Scientist: Which surface of the target does this nanobody cover?

Colleague: It covers a patch of strands and neighbouring loops on methionine--tRNA ligase, the enzyme that loads methionine onto its tRNA. The strands offer mostly hydrophobic side chains, while the loops carry glycines and several charged residues. Every structure and binding effect here comes from computation, and none is measured.

Scientist: The target sequence, possibly a single domain of the enzyme, is: MDNIGFEDFAKMDLRVAEVKECEDVPGADKLYRLTIDVGEERTIVAGIKQHYTREELIGKRIAVVVNLEPRKLRGIMSHGMLLAASNEDKSSVVLLTLDKDIPNGSKIS

The starting nanobody is: DVQLVESGGGLVQAGGSLRLSCAASGFTFSSYDQYWGRQAPGKGREWVSGINYDGSTTAYASSVKGRFTISRDNAKNTLYLQMNNLKPEDTALYYCAKDEIDGPIILLYWGQGTQVTVSS

Numbering runs sequentially along each chain, without an antibody scheme. What does D33N in the binder's CDR1 do?

Colleague: Predicted affinity falls. The binder's Asp33 rests against target Ala28 and hydrogen-bonds to the backbone of target Asp29. It also lies near that residue's negative charge, so a neutral amide looks reasonable. Yet the Asn33 mutant cannot be placed reliably on the target, and the contacts don't explain why. The start remains the running best.

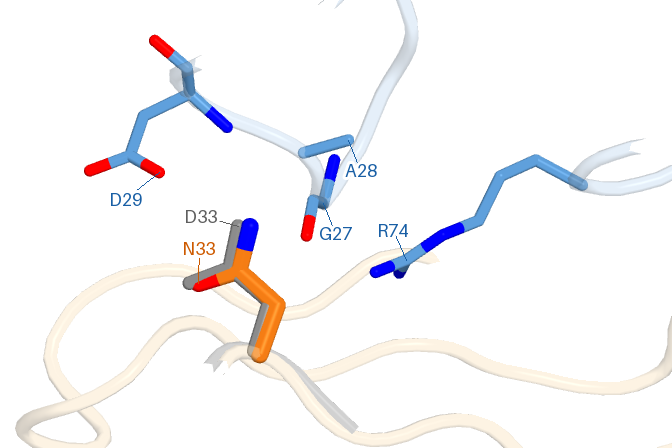
D33N is laid onto the earlier pose, with the old side chain gray, the new one orange and target Gly27, Ala28, Asp29 and Arg74 blue. Here and below, any dashes link polar atoms that lie close in one sampled model; some don't hold up in repeat predictions, and the text doesn't count them.

Scientist: What about I106W in CDR3?

Colleague: It is expected to hurt, so isoleucine stays. The binder's Ile106 nestles among target Leu31, Val45, Ala46 and Leu73, with a backbone hydrogen bond to target Arg71. With tryptophan, the binding arrangement becomes uncertain. Both residues are hydrophobic, but the broad indole ring probably needs more room than this patch offers.

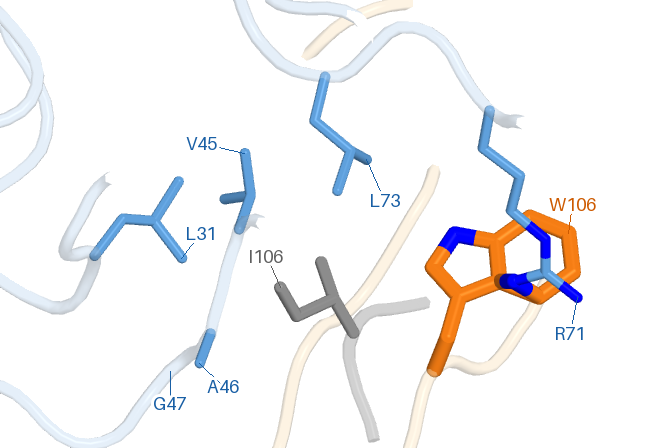
I106W is shown with target Leu31, Val45, Ala46, Gly47, Arg71 and Leu73.

Scientist: And G103Y, in the same loop?

Colleague: This mutant is expected to be a weaker binder than the start and is set aside. The binder's Gly103 only grazes target Gly47, Ser86, Lys90 and Val93, and tyrosine yields no dependable complex. Glycine fits tight spaces and allows unusual backbone angles, either of which may matter here.

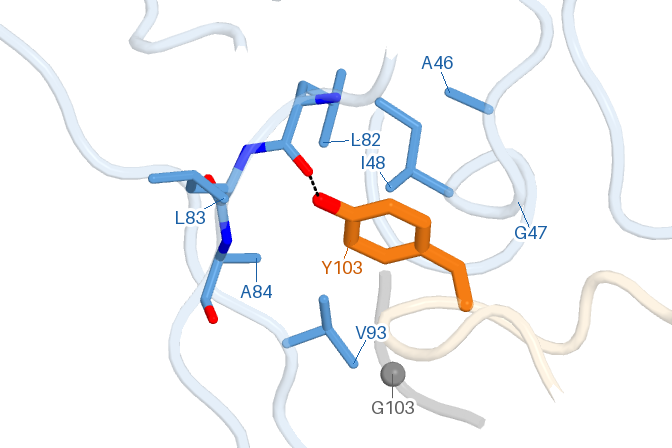
G103Y appears with target residues including Gly47, Leu82, Ala84 and Val93.

Scientist: Back in CDR1, how does D33F fare?

Colleague: Predicted affinity falls relative to the start, which we keep. Phenylalanine's side chain cannot reproduce aspartate's hydrogen bond to the target's Asp29 backbone, and its ring may crowd target Ala28. That is an inference, since the mutant's placement is unresolved.

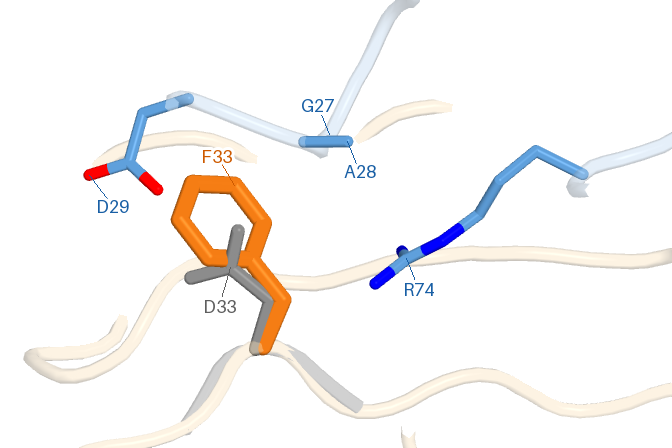
D33F is overlaid on the earlier pose beside target Gly27, Ala28, Asp29 and Arg74.

Scientist: What happens with D33M?

Colleague: It too is expected to hurt, and no trustworthy contacts emerge. Methionine is more flexible than phenylalanine, but still larger than aspartate and uncharged. Together with the asparagine result, this suggests that the target loop prefers a short carboxylate here. The binder keeps Asp33.

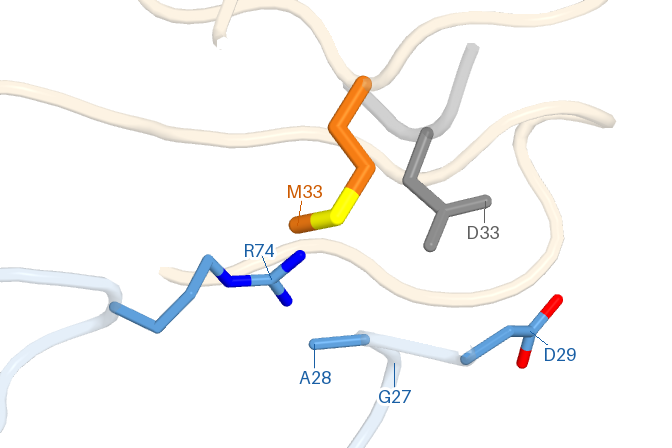
D33M is drawn with target Gly27, Ala28, Asp29 and Arg74.

Scientist: How about G103K in CDR3?

Colleague: Predicted affinity falls, leaving the start in place. Glycine's light contacts give way to an ill-defined complex. The new lysine might repel target Lys90, but neutral tyrosine is also unfavorable, so limited space or loop geometry is the likelier shared cause.

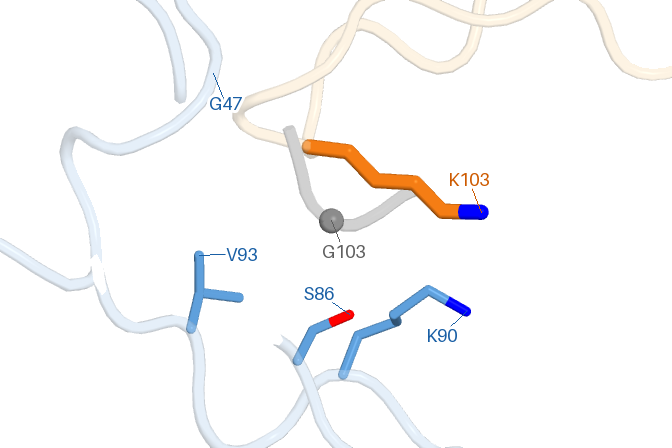
G103K is shown with target Gly47, Ser86, Lys90 and Val93.

Scientist: What does Y53K do in CDR2?

Colleague: Predicted affinity rises, and this mutant becomes the running best. Both the old tyrosine and the new lysine only brush target Asp29, but the binder's neighbouring Asn52 now packs against it. A positive charge near that acidic side chain plausibly helps, and removing the ring may let Asn52 settle closer.

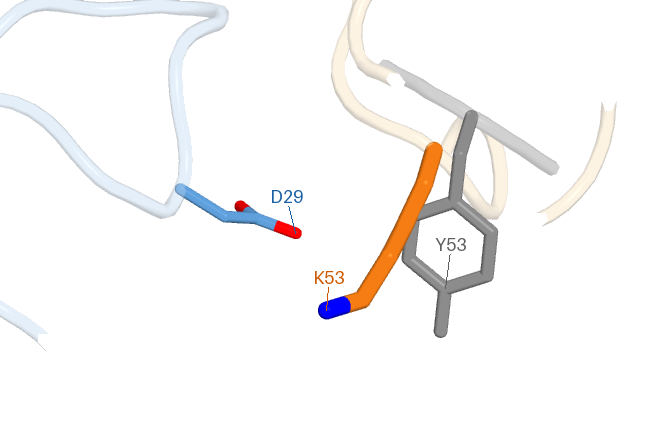
Y53K appears beside target Asp29.

Scientist: With Lys53 carried forward, what about N52H next door?

Colleague: It is expected to be a far weaker binder, so it is dropped. The binder's Asn52 lies against target Gly27 and Asp29, hydrogen-bonding to Asp29 and, backbone to backbone, to Gly27. Histidine leaves no convincing fit. It can form hydrogen bonds, but its ring probably presents them in a different geometry.

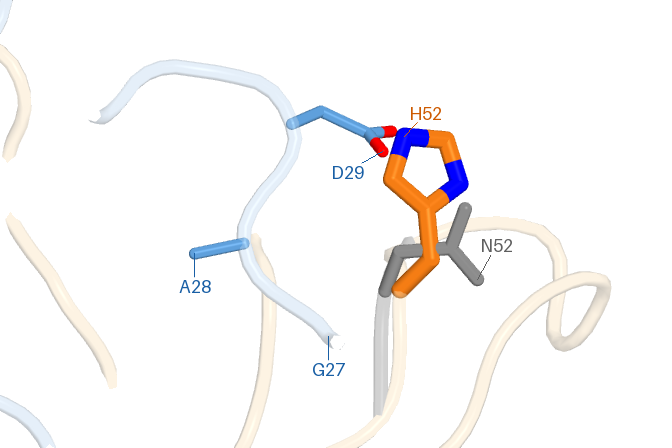
N52H is laid onto the earlier pose with target Gly27, Ala28 and Asp29.

Scientist: And N52R?

Colleague: Predicted affinity falls sharply, and the running best stands. Arginine could in principle pair with target Asp29, but no reliable arrangement replaces asparagine's contacts. The side chain may simply be too long for a position so close to the target loop.

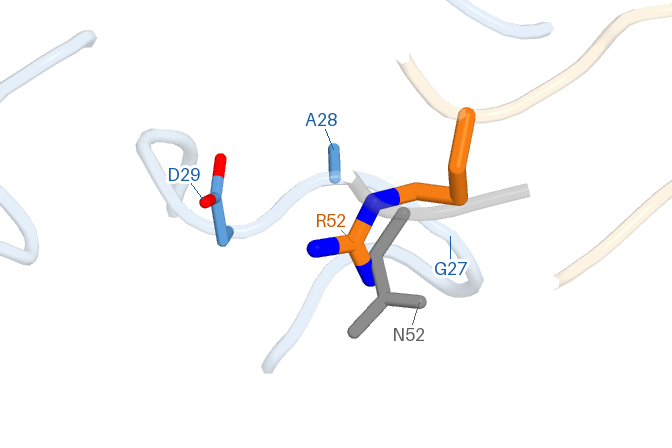
N52R is drawn with target Gly27, Ala28 and Asp29.

Scientist: How does D99T, at the beginning of CDR3, compare?

Colleague: The mutation is expected to hurt and isn't kept. The binder's Asp99 forms a salt bridge with target Arg74, which also rests against binder Tyr35 and Trp47. Neutral threonine cannot supply that countercharge, which may be why the mutant has no clear binding mode.

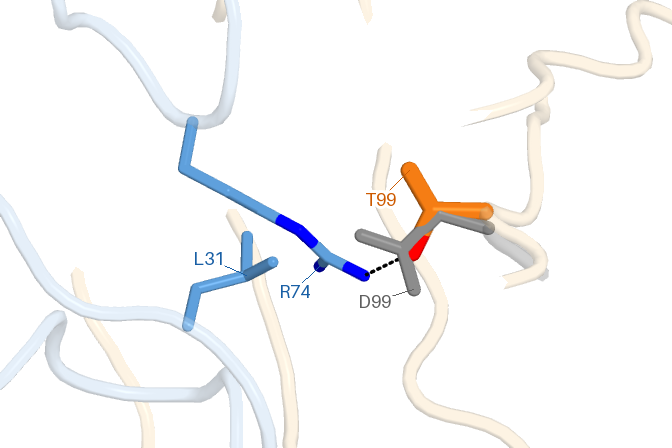
D99T is shown with target Leu31 and Arg74.

Scientist: What about I51Y in CDR2?

Colleague: Predicted affinity falls steeply, so the binder retains Ile51. This residue makes only glancing contact with target Gly27, yet with tyrosine the whole complex becomes uncertain. So faint a contact doesn't explain the loss. This position usually faces into the nanobody, where a larger ring might distort CDR2.

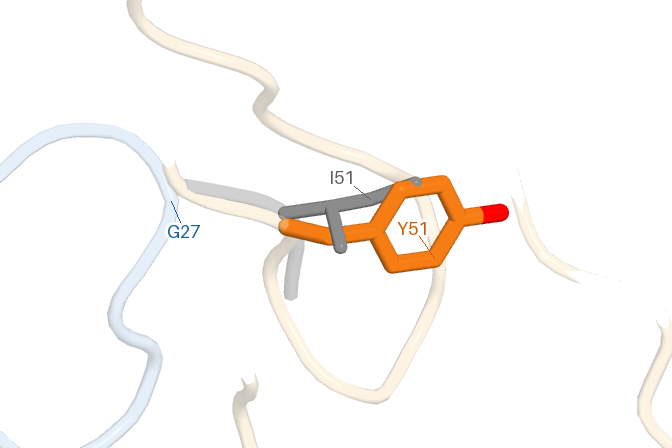
I51Y is overlaid on the earlier pose near target Gly27.

Scientist: What does N52S do?

Colleague: It is expected to hurt badly, and asparagine stays. Serine is polar but may be too short to maintain the contacts with target Gly27 and Asp29, though its own placement is unclear. With histidine, arginine and serine all strongly disfavored, the position seems to need asparagine's particular reach and hydrogen-bonding pattern.

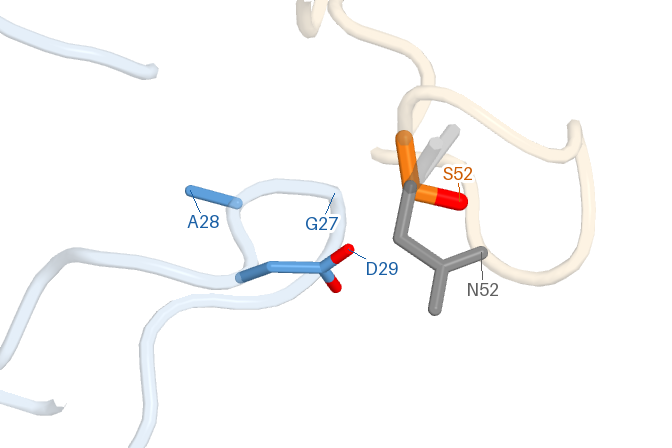
N52S appears with target Gly27, Ala28 and Asp29.

Scientist: How does Y32E in CDR1 fare?

Colleague: It is expected to be a far stronger binder and becomes the running best, with Y53K retained. The binder's Tyr32 has no persistent contact with the target, whereas Glu32 forms a salt bridge with target Lys30. Elsewhere, binder Ile106 loses its packing against target Leu31. The new charge pair apparently more than compensates.

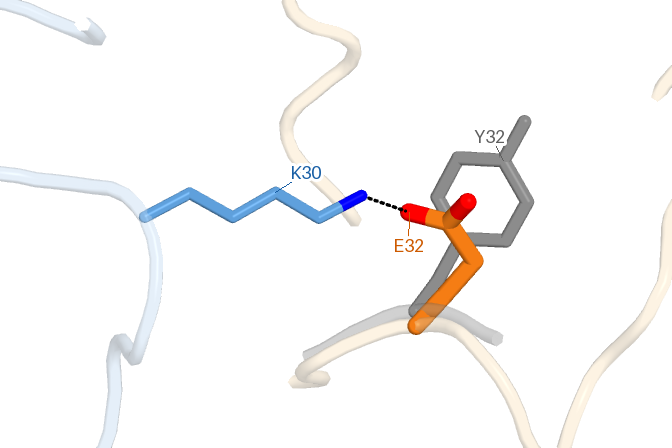
Y32E is shown beside target Lys30.

Scientist: What does D33N do on this background?

Colleague: Predicted affinity falls sharply, so the running best is unchanged. The binder's Asp33 now rests against both Ala28 and Asp29 of the target and keeps its hydrogen bond to the Asp29 backbone. Asparagine again leaves the complex poorly defined. Even with acidic Glu32 beside it on the binder, the carboxylate seems worth more than any repulsion it costs.

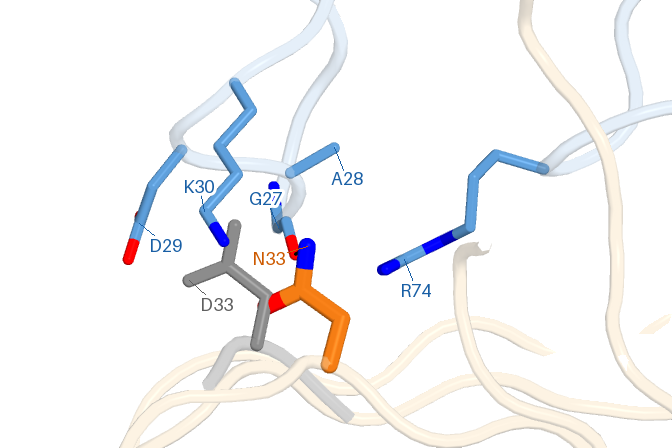
D33N is drawn with target Gly27, Ala28, Asp29, Lys30 and Arg74.

Scientist: And Q34P, the next position in CDR1?

Colleague: It is expected to help, and it joins Y32E and Y53K in the running best. Glutamine and proline alike only skim target Arg74, so the differences lie elsewhere. Binder Asp33 gains a backbone hydrogen bond to Arg74, while binder Asn52 loses its backbone bond to target Gly27. Proline restricts the backbone and may hold CDR1 in a shape that suits the target.

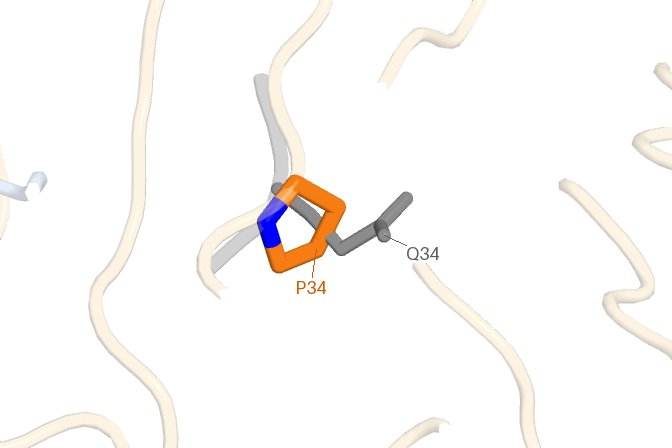
Q34P is shown in close-up, with no target residue near enough to draw.

Scientist: What about L107G in CDR3?

Colleague: Predicted affinity stays about the same, and the mutation isn't adopted. The binder's Leu107 has only a marginal contact with target Arg71, and glycine has no lasting one. The leucine side chain appears to contribute little to the interface.

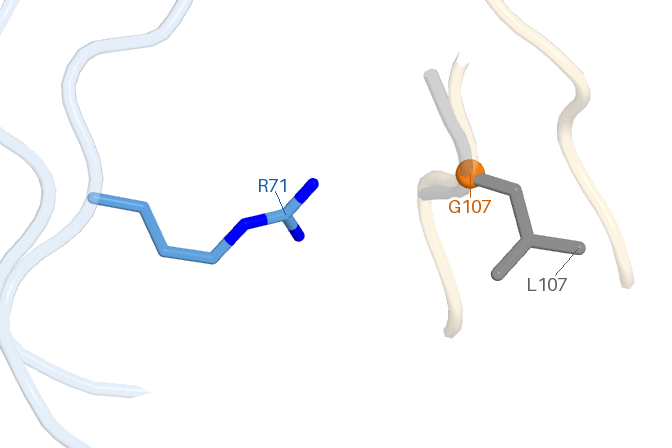
L107G appears near target Arg71.

Scientist: How does L108E compare?

Colleague: It is expected neither to help nor to hurt, so leucine stays. The binder's Leu108 packs against target Leu73, while glutamate only brushes Leu73 and Arg71, forming no salt bridge. Meanwhile, the binder's framework Trp47 gains packing against target Gly75, and binder Thr57 trades packing on target Gly27 for a hydrogen bond to its backbone. These shifts may cancel out.

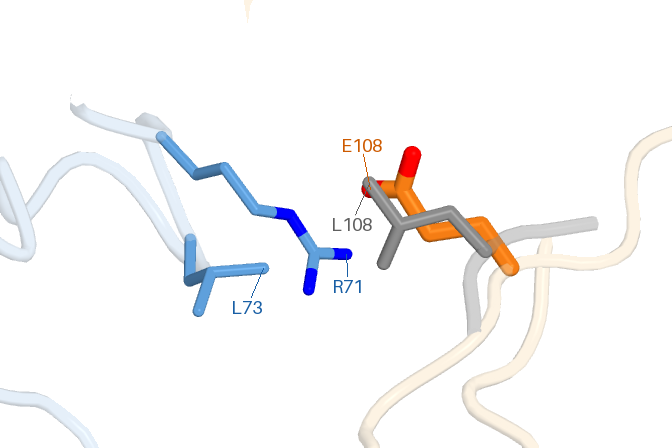
L108E is shown with target Arg71 and Leu73.

Scientist: What does T57Q do in CDR2?

Colleague: Predicted affinity is essentially unchanged, and the running best keeps threonine. The binder's Thr57 lies against target Pro26 and Gly27, whereas glutamine hydrogen-bonds to the Gly27 backbone instead. The loop seems to accept either interaction about equally.

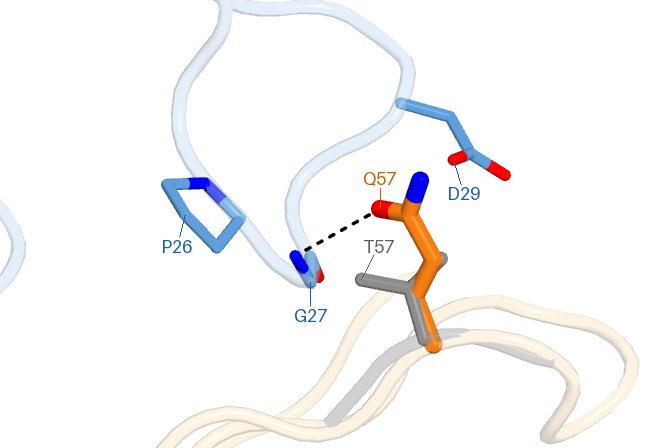
T57Q is drawn with target Pro26, Gly27 and Asp29.

Scientist: Which design ranks best overall?

Colleague: The one carrying Y32E, Q34P and Y53K, which is expected to be a far stronger binder than the start. Its sequence is: DVQLVESGGGLVQAGGSLRLSCAASGFTFSSEDPYWGRQAPGKGREWVSGINKDGSTTAYASSVKGRFTISRDNAKNTLYLQMNNLKPEDTALYYCAKDEIDGPIILLYWGQGTQVTVSS

Its interface is predicted with confidence. In this model, binder Lys53 forms a salt bridge with target Asp29, and binder Ser31 makes a backbone hydrogen bond to target Lys30.

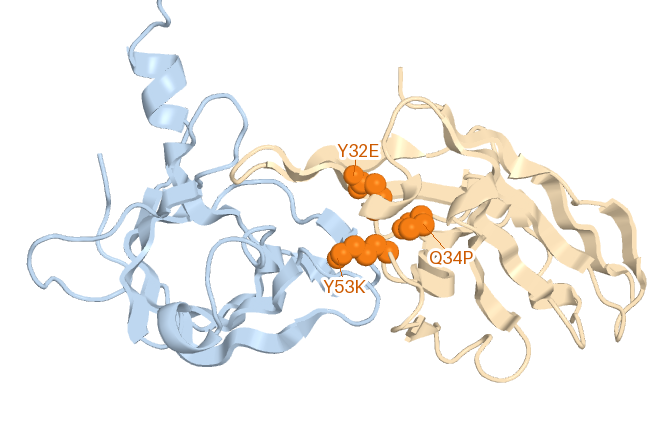
The whole final complex shows the target in pale blue, the binder in pale orange and the Y32E, Q34P and Y53K side chains as orange spheres.

Scientist: So what does this target want from a binder?

Colleague: The predictions favor partners for its exposed charges: binder Glu32 for target Lys30, Lys53 for target Asp29, Asp99 for target Arg74 and Asp102 for target Lys90. Against the target loop from Gly27 to Asp29, they favor short polar side chains, specifically the binder's Asp33 and Asn52, with Pro34 perhaps shaping CDR1. On the strands, the modelled packing is hydrophobic, with binder Pro104 against target Leu82 and Ala84, and binder Ile106 against target Val45, Ala46 and Leu73.

Binder positions 57, 107 and 108 tolerate the mutations tried. The predictions argue against large rings at 51 or 106, long or bulky side chains in place of Gly103, replacing Asn52, and removing the carboxylate at 33 or 99.